# Editing a nanobody against the cyanophage Pam3 baseplate plug gp18

The target was the cyanophage baseplate Pam3 plug gp18 domain-containing protein.

Target sequence: MAQYLKIDLVEKYNNSYSVILEEVEYRIEIKYNRRNDGWYLSFYDPQTYDLDADDNSDSMILGGKKLMPNQNILWRSNDDRLPTGVLAPMDTTRSENPAPVSLDNLGTSKQYELIYFTRQQVIDSQDG

Starting nanobody, numbered sequentially along the chain: EVQLQASGGGLVQPGGSLRLSCAASGISPFFGVRSWYRQAPGKQREVVATIVLPDFTKYQDSVEGRFTISRDMAKNTVYLQMNSLKPEDTAVYFCNAAPILDLNEQYWGQGTQVTVSS

The predicted pose of the binder on its target:
Amino acid sequence: MAQYLKIDLVEKYNNSYSVILEEVEYRIEIKYNRRNDGWYLSFYDPQTYDLDADDNSDSMILGGKKLMPNQNILWRSNDDRLPTGVLAPMDTTRSENPAPVSLDNLGTSKQYELIYFTRQQVIDSQDG
Amino acid sequence: EVQLQASGGGLVQPGGSLRLSCAASGISPFFGVRSWYRQAPGKQREVVATIVLPDFTKYQDSVEGRFTISRDMAKNTVYLQMNSLKPEDTAVYFCNAAPILDLNEQYWGQGTQVTVSS
């Protein structure tokens, strides 16, 4: 089944979540960059991630992926610690010319919601 | 060859109901994103309801609570149940399918006319 990542943007610019994807736990950060009006997502090893640290680069598995409408942020990633499904900000309005993912349109019940499809779901969707 | 066949349109009185069907062939019943659109005369085509498999649903504000998108996996068919119909719902309704990985690869069905008038 698809897994919807609940994103409560409690902190205006920096948000951090623990998630389980296909039975593996990850720490995910979602950070806003004011200079380009964009959101960036990173994956971290939860065993070495320190909530109180300013720098978690040693725990990083995947860093700084810009959230683009309907695009798999795991695309071209070859680190075998990462999940093998599709994680994307899905445009729930299905616009033909969607607005960029930006400060006010990402999150639960907003235009863009983060959704994870498992590897098996992706395979099943491609049978013709 | 991918084909989508929309049906179930017609003429109804305000407050009435219709059920639209979109039968698909040439794609998986688990095919990514399925939607209903509508186009009223003189207006741009707009999305009405979307179902993202397995069961995430989203509706245009003006139809939420009145319309329900659903699917029958065995028949590879997506439905739009339209209740409490209003004259403003008068439009040609189209079904659409897109893969999760490439929303630019969209498949469209033929339209079916829905007319709501007293």

All structures and binding outcomes here came from computation, not from experiments.

## 1. F30S and L103Q

Binder F30 in CDR1 rested against target D124, and L103 in CDR3 against target N70. Replacing them with serine and glutamine was predicted to diminish binding sharply. No reliable pose emerged. Losing two hydrophobic side chains may have cost too much packing, and the starting design remained the running best.

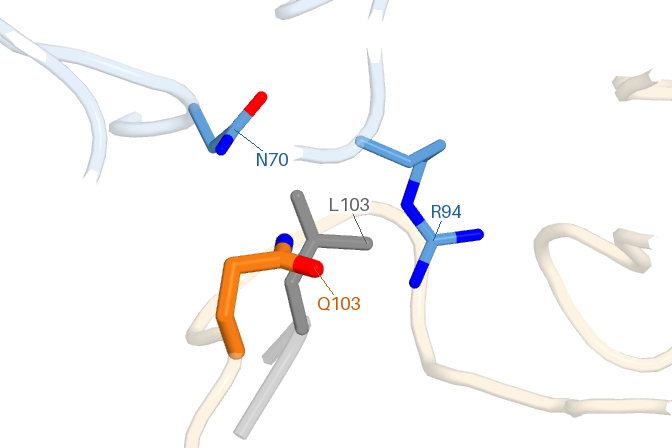
L103Q near target N70 and R94, with the old side chain gray, the new one orange and target residues blue. Each close-up shows one of several predicted models, with close polar atoms joined by dashes; the text counts only contacts that most of the models share.

## 2. F30Y and N96R

This variant added a hydroxyl to F30, beside target D124, and put arginine at CDR3's N96, which had no lasting target contact. It was predicted to bind worse and was dropped. Without a dependable pose, the cause stayed unclear.

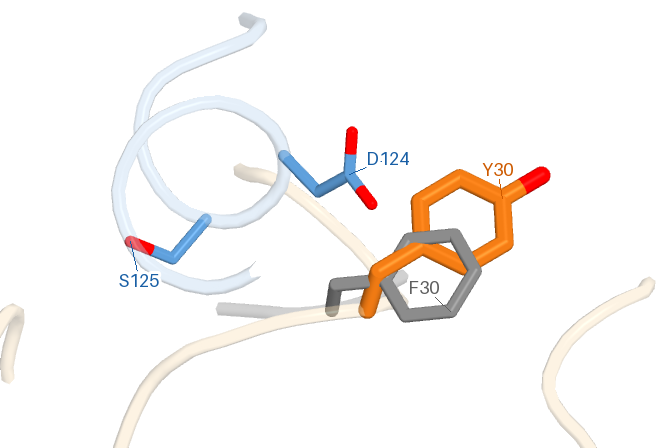
F30Y beside target D124 and S125, with the variant overlaid on the earlier pose.

## 3. G26A and L103I

G26 in CDR1 made no consistent contact, while L103 touched target N70. The pair was computed to be strongly unfavorable, and the model could not place the binder with confidence. Isoleucine branches closer to the backbone than leucine, and alanine is less flexible than glycine, so either might have strained its loop.

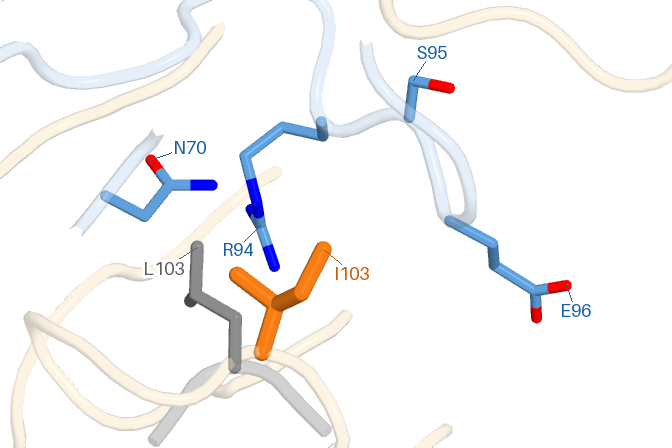
L103I with target N70, R94, S95 and E96.

## 4. S35D and I100L

S35 in CDR1 grazed target R94, and I100 in CDR3 lay against target F117 and S125. The variant was expected to be a much weaker binder, with no trustworthy pose. Aspartate near an arginine sounds attractive, but burying its charge, or reshaping residue 100, may have been costly.

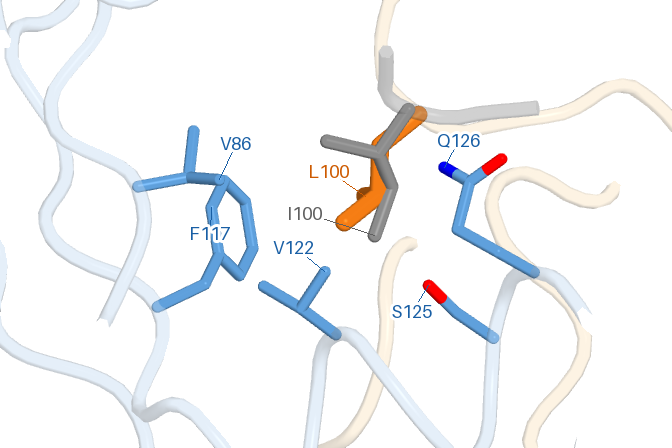
I100L among target V86, F117, V122, S125 and Q126.

## 5. F56Y and A98S

Both edits added a hydroxyl. F56 in CDR2 contacted target Y4, T92 and E113, while A98 in CDR3 only brushed target R94. Together they were predicted to boost binding, and this became the running best. Y56 retained the Y4 contact, and S98 formed a hydrogen bond to R94. That small polar partner for the arginine plausibly helped, though neither edit was tested alone.

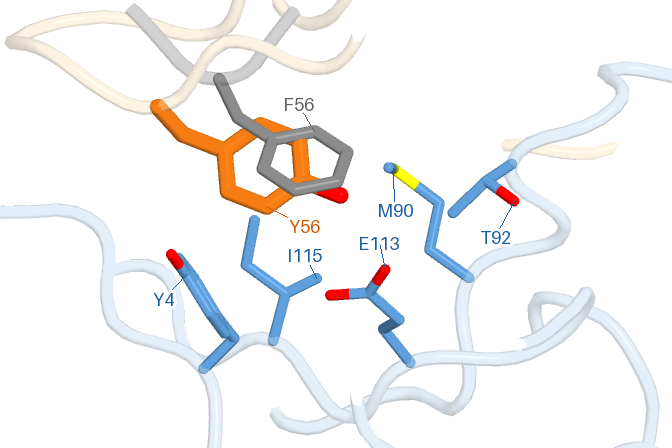
F56Y with target Y4, M90, T92, E113 and I115.

## 6. F31Y and L103F

F31 in CDR1 hardly reached target S125. L103 now sat against target N70 and M90, with its backbone hydrogen-bonded to R94. This variant was predicted to bind far worse. Y31 reached target D127, but F103 kept only N70, and binder I100 and N104 lost packing on target V86 and N70, respectively. The ring probably unsettled CDR3, which new hydrogen bonds from binder S35 and N96 to target R94 did not offset.

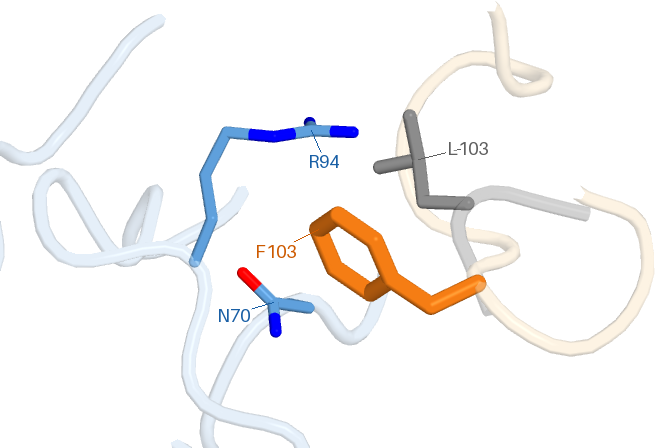
L103F near target N70 and R94, with the old binder overlaid on the new pose.

## 7. T50Q and K58Q

In CDR2, T50 lightly touched target T92 and R94. K58 contacted T92, hydrogen-bonded to it and to the target K110 backbone, and formed a salt bridge with target E113. The two glutamines were computed to be highly unfavorable. Q50 gained a bond to the T92 backbone and packing on R94, but Q58 merely leaned on T92. Removing the lysine's charge and polar contacts was a likely cost.

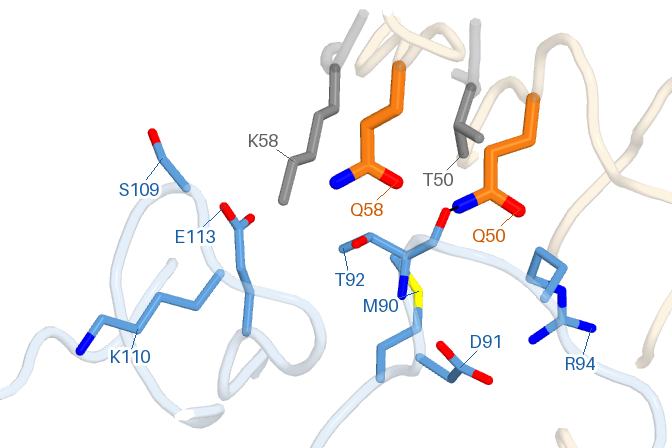
K58Q and T50Q with target T92, R94, K110 and E113.

## 8. F30H and L53S

F30 still rested on target D124, and L53 in CDR2 skimmed target Q121. The variant was expected to be a stronger binder and took over as the running best. H30 stayed on D124, S53 grazed target A2, and binder K58 lost its two hydrogen bonds. These contacts did not explain the gain, although a polar ring may suit an acidic neighbor better.

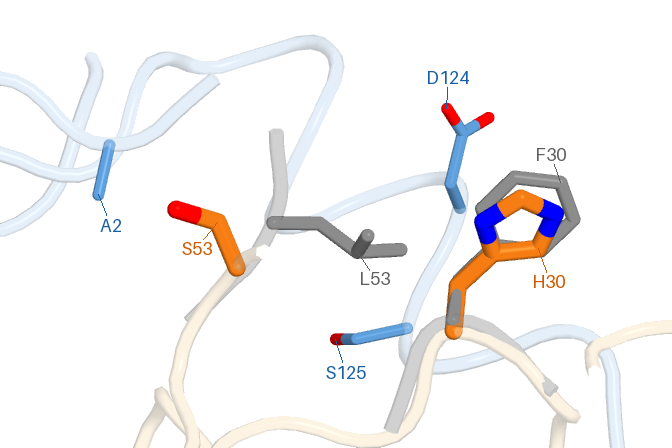
F30H and L53S with target A2, D124 and S125.

## 9. V52A and L101K

V52 in CDR2 sat on target M90 and F117, and L101 in CDR3 on target V122 and Q126. These edits were predicted to diminish binding. A52 kept F117 and gained a backbone hydrogen bond to target Q121 but lost M90, while K101 kept only V122. Both sites probably preferred their fuller hydrophobic packing.

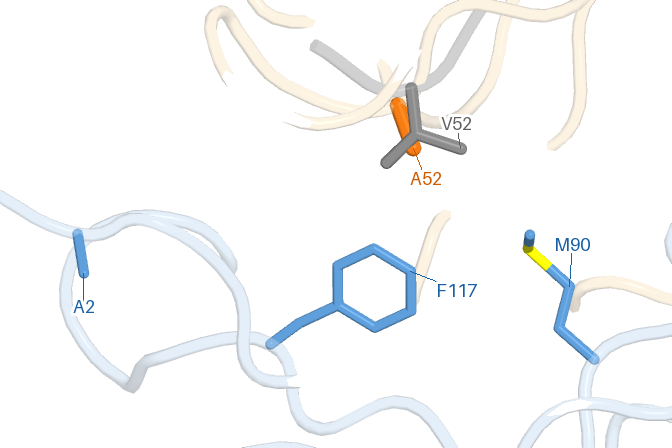
V52A near target A2, M90 and F117.

## 10. F31R and L103I

F31 had only a glancing contact with target S125, whereas L103 engaged target N70, M90 and R94. The combination was predicted to bind much worse and gave no credible pose. L103I had now fared badly with two different partners, suggesting that leucine's shape mattered, though F31R could also have hurt.

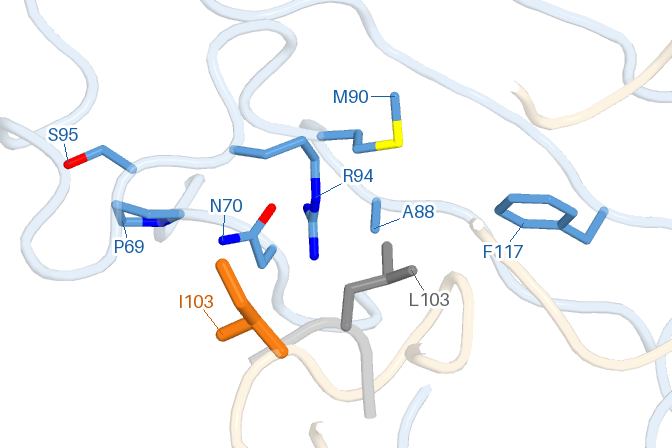
L103I near target N70, M90, R94 and F117, with the variant overlaid on the earlier pose.

## 11. F31Y and S35H

Both old residues made only faint contacts, F31 with target S125 and S35 with target R94. The result was expected to be a far weaker binder. Y31 changed little, and H35 pressed against R94. The binder framework lost both Y37's hydrogen bond to the R94 backbone and R45's salt bridge with target E96, so histidine may have crowded that target loop.

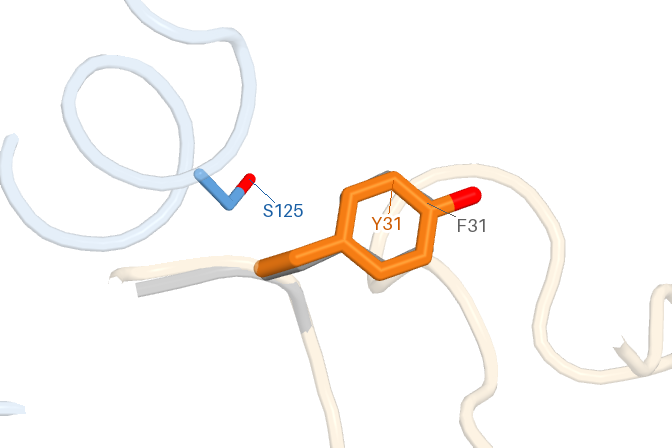
F31Y beside target S125.

## 12. P54D and Q106H

P54 in CDR2 had no persistent contact by this point, and Q106 in CDR3 brushed target R94, S95 and E96. The pair was computed to be favorable and became the running best. D54 made no steady contact either, and H106 only grazed R94 and S95. Nothing in the contacts accounted for the improvement.

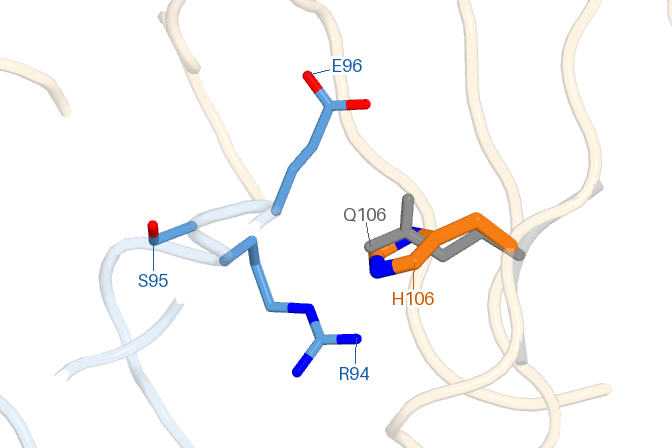
Q106H near target R94, S95 and E96.

## 13. H30N and E105K

H30 lay against target D124, while E105 in CDR3 had no regular target partner. Predicted binding was essentially unchanged, so the running best stayed. N30 preserved the D124 contact, and K105 found no partner, which probably explained why reversing the charge mattered little.

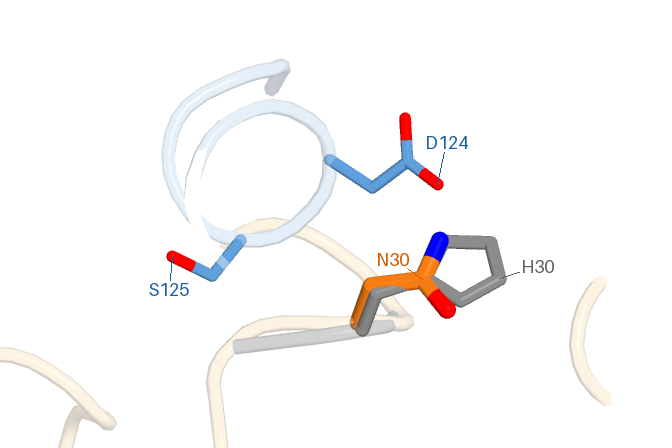
H30N beside target D124 and S125.

## 14. S28L and T50E

S28 in CDR1 hydrogen-bonded to the target D124 backbone and touched S125, while T50 rested on target R94. The edits were predicted to diminish binding greatly. L28 contacted target D127 and G128 instead, and E50 bonded to target Y4 rather than pairing with R94. Binder H30 picked up a bond to the D124 backbone, but V52 and Y56 lost target M90, and Y56 lost a hydrogen bond to target E113. Small side chains seemed to fit these sites better.

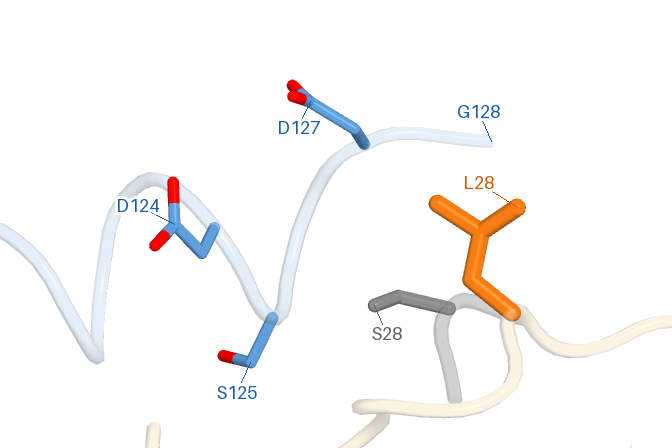
S28L with target D124, S125, D127 and G128.

## 15. I27T and L103D

I27 in CDR1 just reached target G128, and L103 held its contacts with target N70, M90 and R94. This variant was computed to be very unfavorable. T27 lost contact, and D103 hydrogen-bonded to N70 but gave up M90 and R94. The pose shifted, pulling binder S28 off target D124 and S125. A carboxylate was probably a poor substitute for leucine beside methionine.

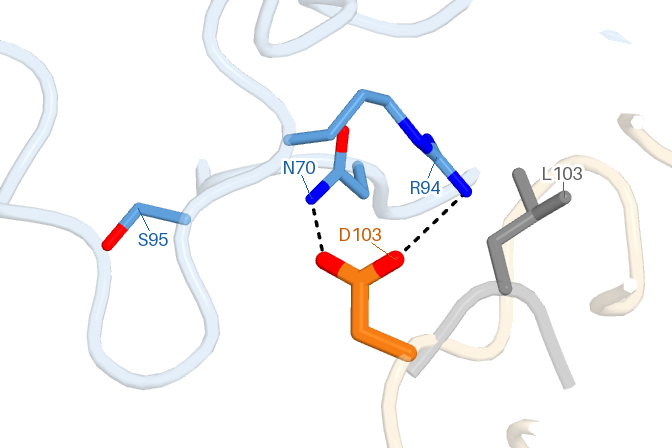
L103D near target N70, R94 and S95, with the old binder overlaid on the new pose.

## 16. I100Y and N104M

I100 nestled among target V86, F117, Q121 and S125. N104, also in CDR3, hydrogen-bonded to target N70 and the P69 backbone. The variant was predicted to bind far worse. In a shifted pose, Y100 touched only F117 and M104 had no stable contact. Tyrosine was likely too bulky, and methionine could not reproduce the amide's hydrogen bonds.

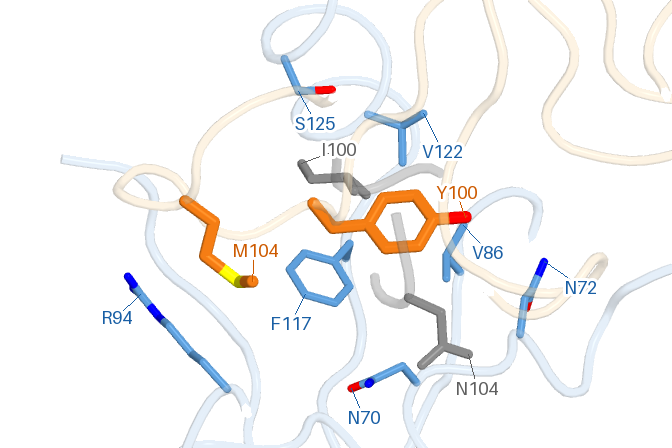
I100Y and N104M with target N70, V86, F117 and S125.

## 17. H30N and E105V

Again the edits replaced H30, on target D124, and E105, which lacked a steady contact. The variant was expected to bind about as well as the running best and was not kept. N30 held D124, and V105 remained unengaged, suggesting that both positions had some latitude.

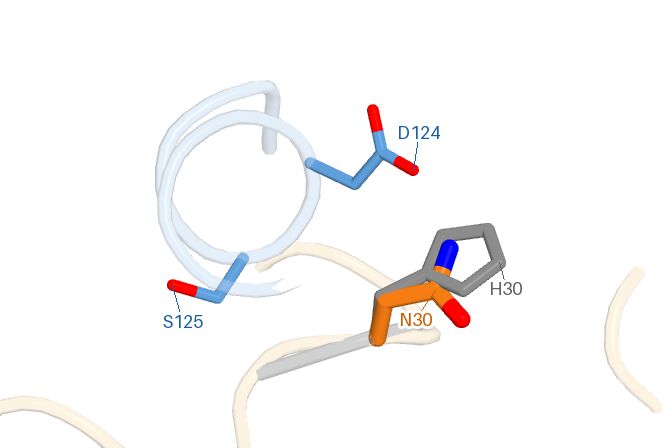
H30N with target D124 and S125.

## 18. S98E and L101D

S98 hydrogen-bonded to target R94, and L101 covered target V122 and Q126. Two acidic replacements were predicted to diminish binding severely. E98 did form a salt bridge with R94, but D101 kept only faint contact with its neighbors. Binder L103, N104 and W108 also lost packing on target M90, N70 and E96, respectively. The lost packing apparently outweighed the new charge pair.

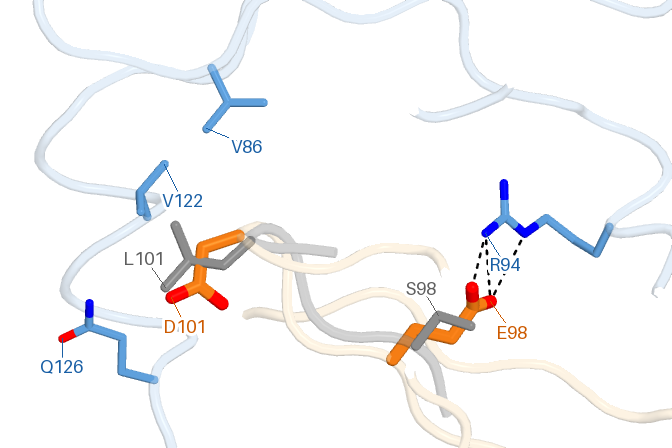
L101D and S98E with target V86, R94, V122 and Q126.

## What this target wants

The overall best was variant 12, carrying F30H, L53S, P54D, F56Y, A98S and Q106H. It had a confidently modelled interface and was predicted to bind far better than the start.

Final sequence: EVQLQASGGGLVQPGGSLRLSCAASGISPHFGVRSWYRQAPGKQREVVATIVSDDYTKYQDSVEGRFTISRDMAKNTVYLQMNSLKPEDTAVYFCNASPILDLNEHYWGQGTQVTVSS

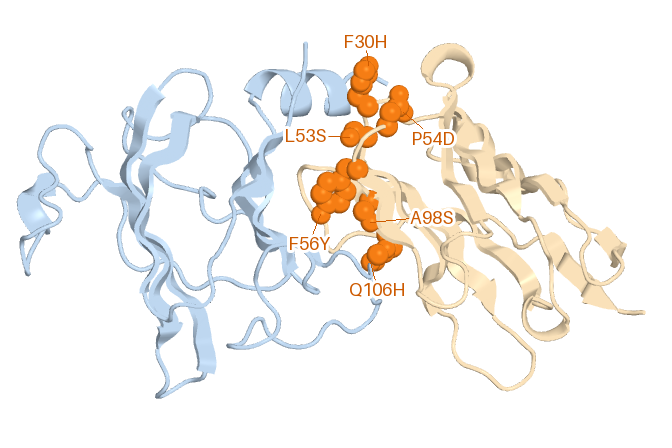
The final complex, with the target pale blue, the binder pale orange and side chains that differ from the start as orange spheres.

Because edits came in pairs, individual preferences were inferences. The predictions favored aliphatic side chains over the target's hydrophobic patch: binder I100 on V86 and F117, L101 on V122, L103 on M90 and N70, and V52 on M90 and F117. Every variant that changed one of these was predicted to bind worse, even with an isomeric replacement.

Around that patch, the predictions favored well-placed polar groups. Binder S98 bonded to target R94, N104 to target P69 and N70, and S28 to the target D124 backbone. Binder Y56 lay on target Y4, K6, M90 and I115 and, along with K58, engaged target E113. Framework Y37, R45, V47 and W108 held the target's T93–E96 loop. Histidine or asparagine suited binder position 30, and position 105 appeared tolerant.

The predictions argued against extra bulk at binder positions 28, 35, 50 and 100, against charges in place of the CDR3 leucines, and against removing K58's charge. None of the variants that placed an acidic residue near target R94 improved predicted binding, even when a salt bridge formed.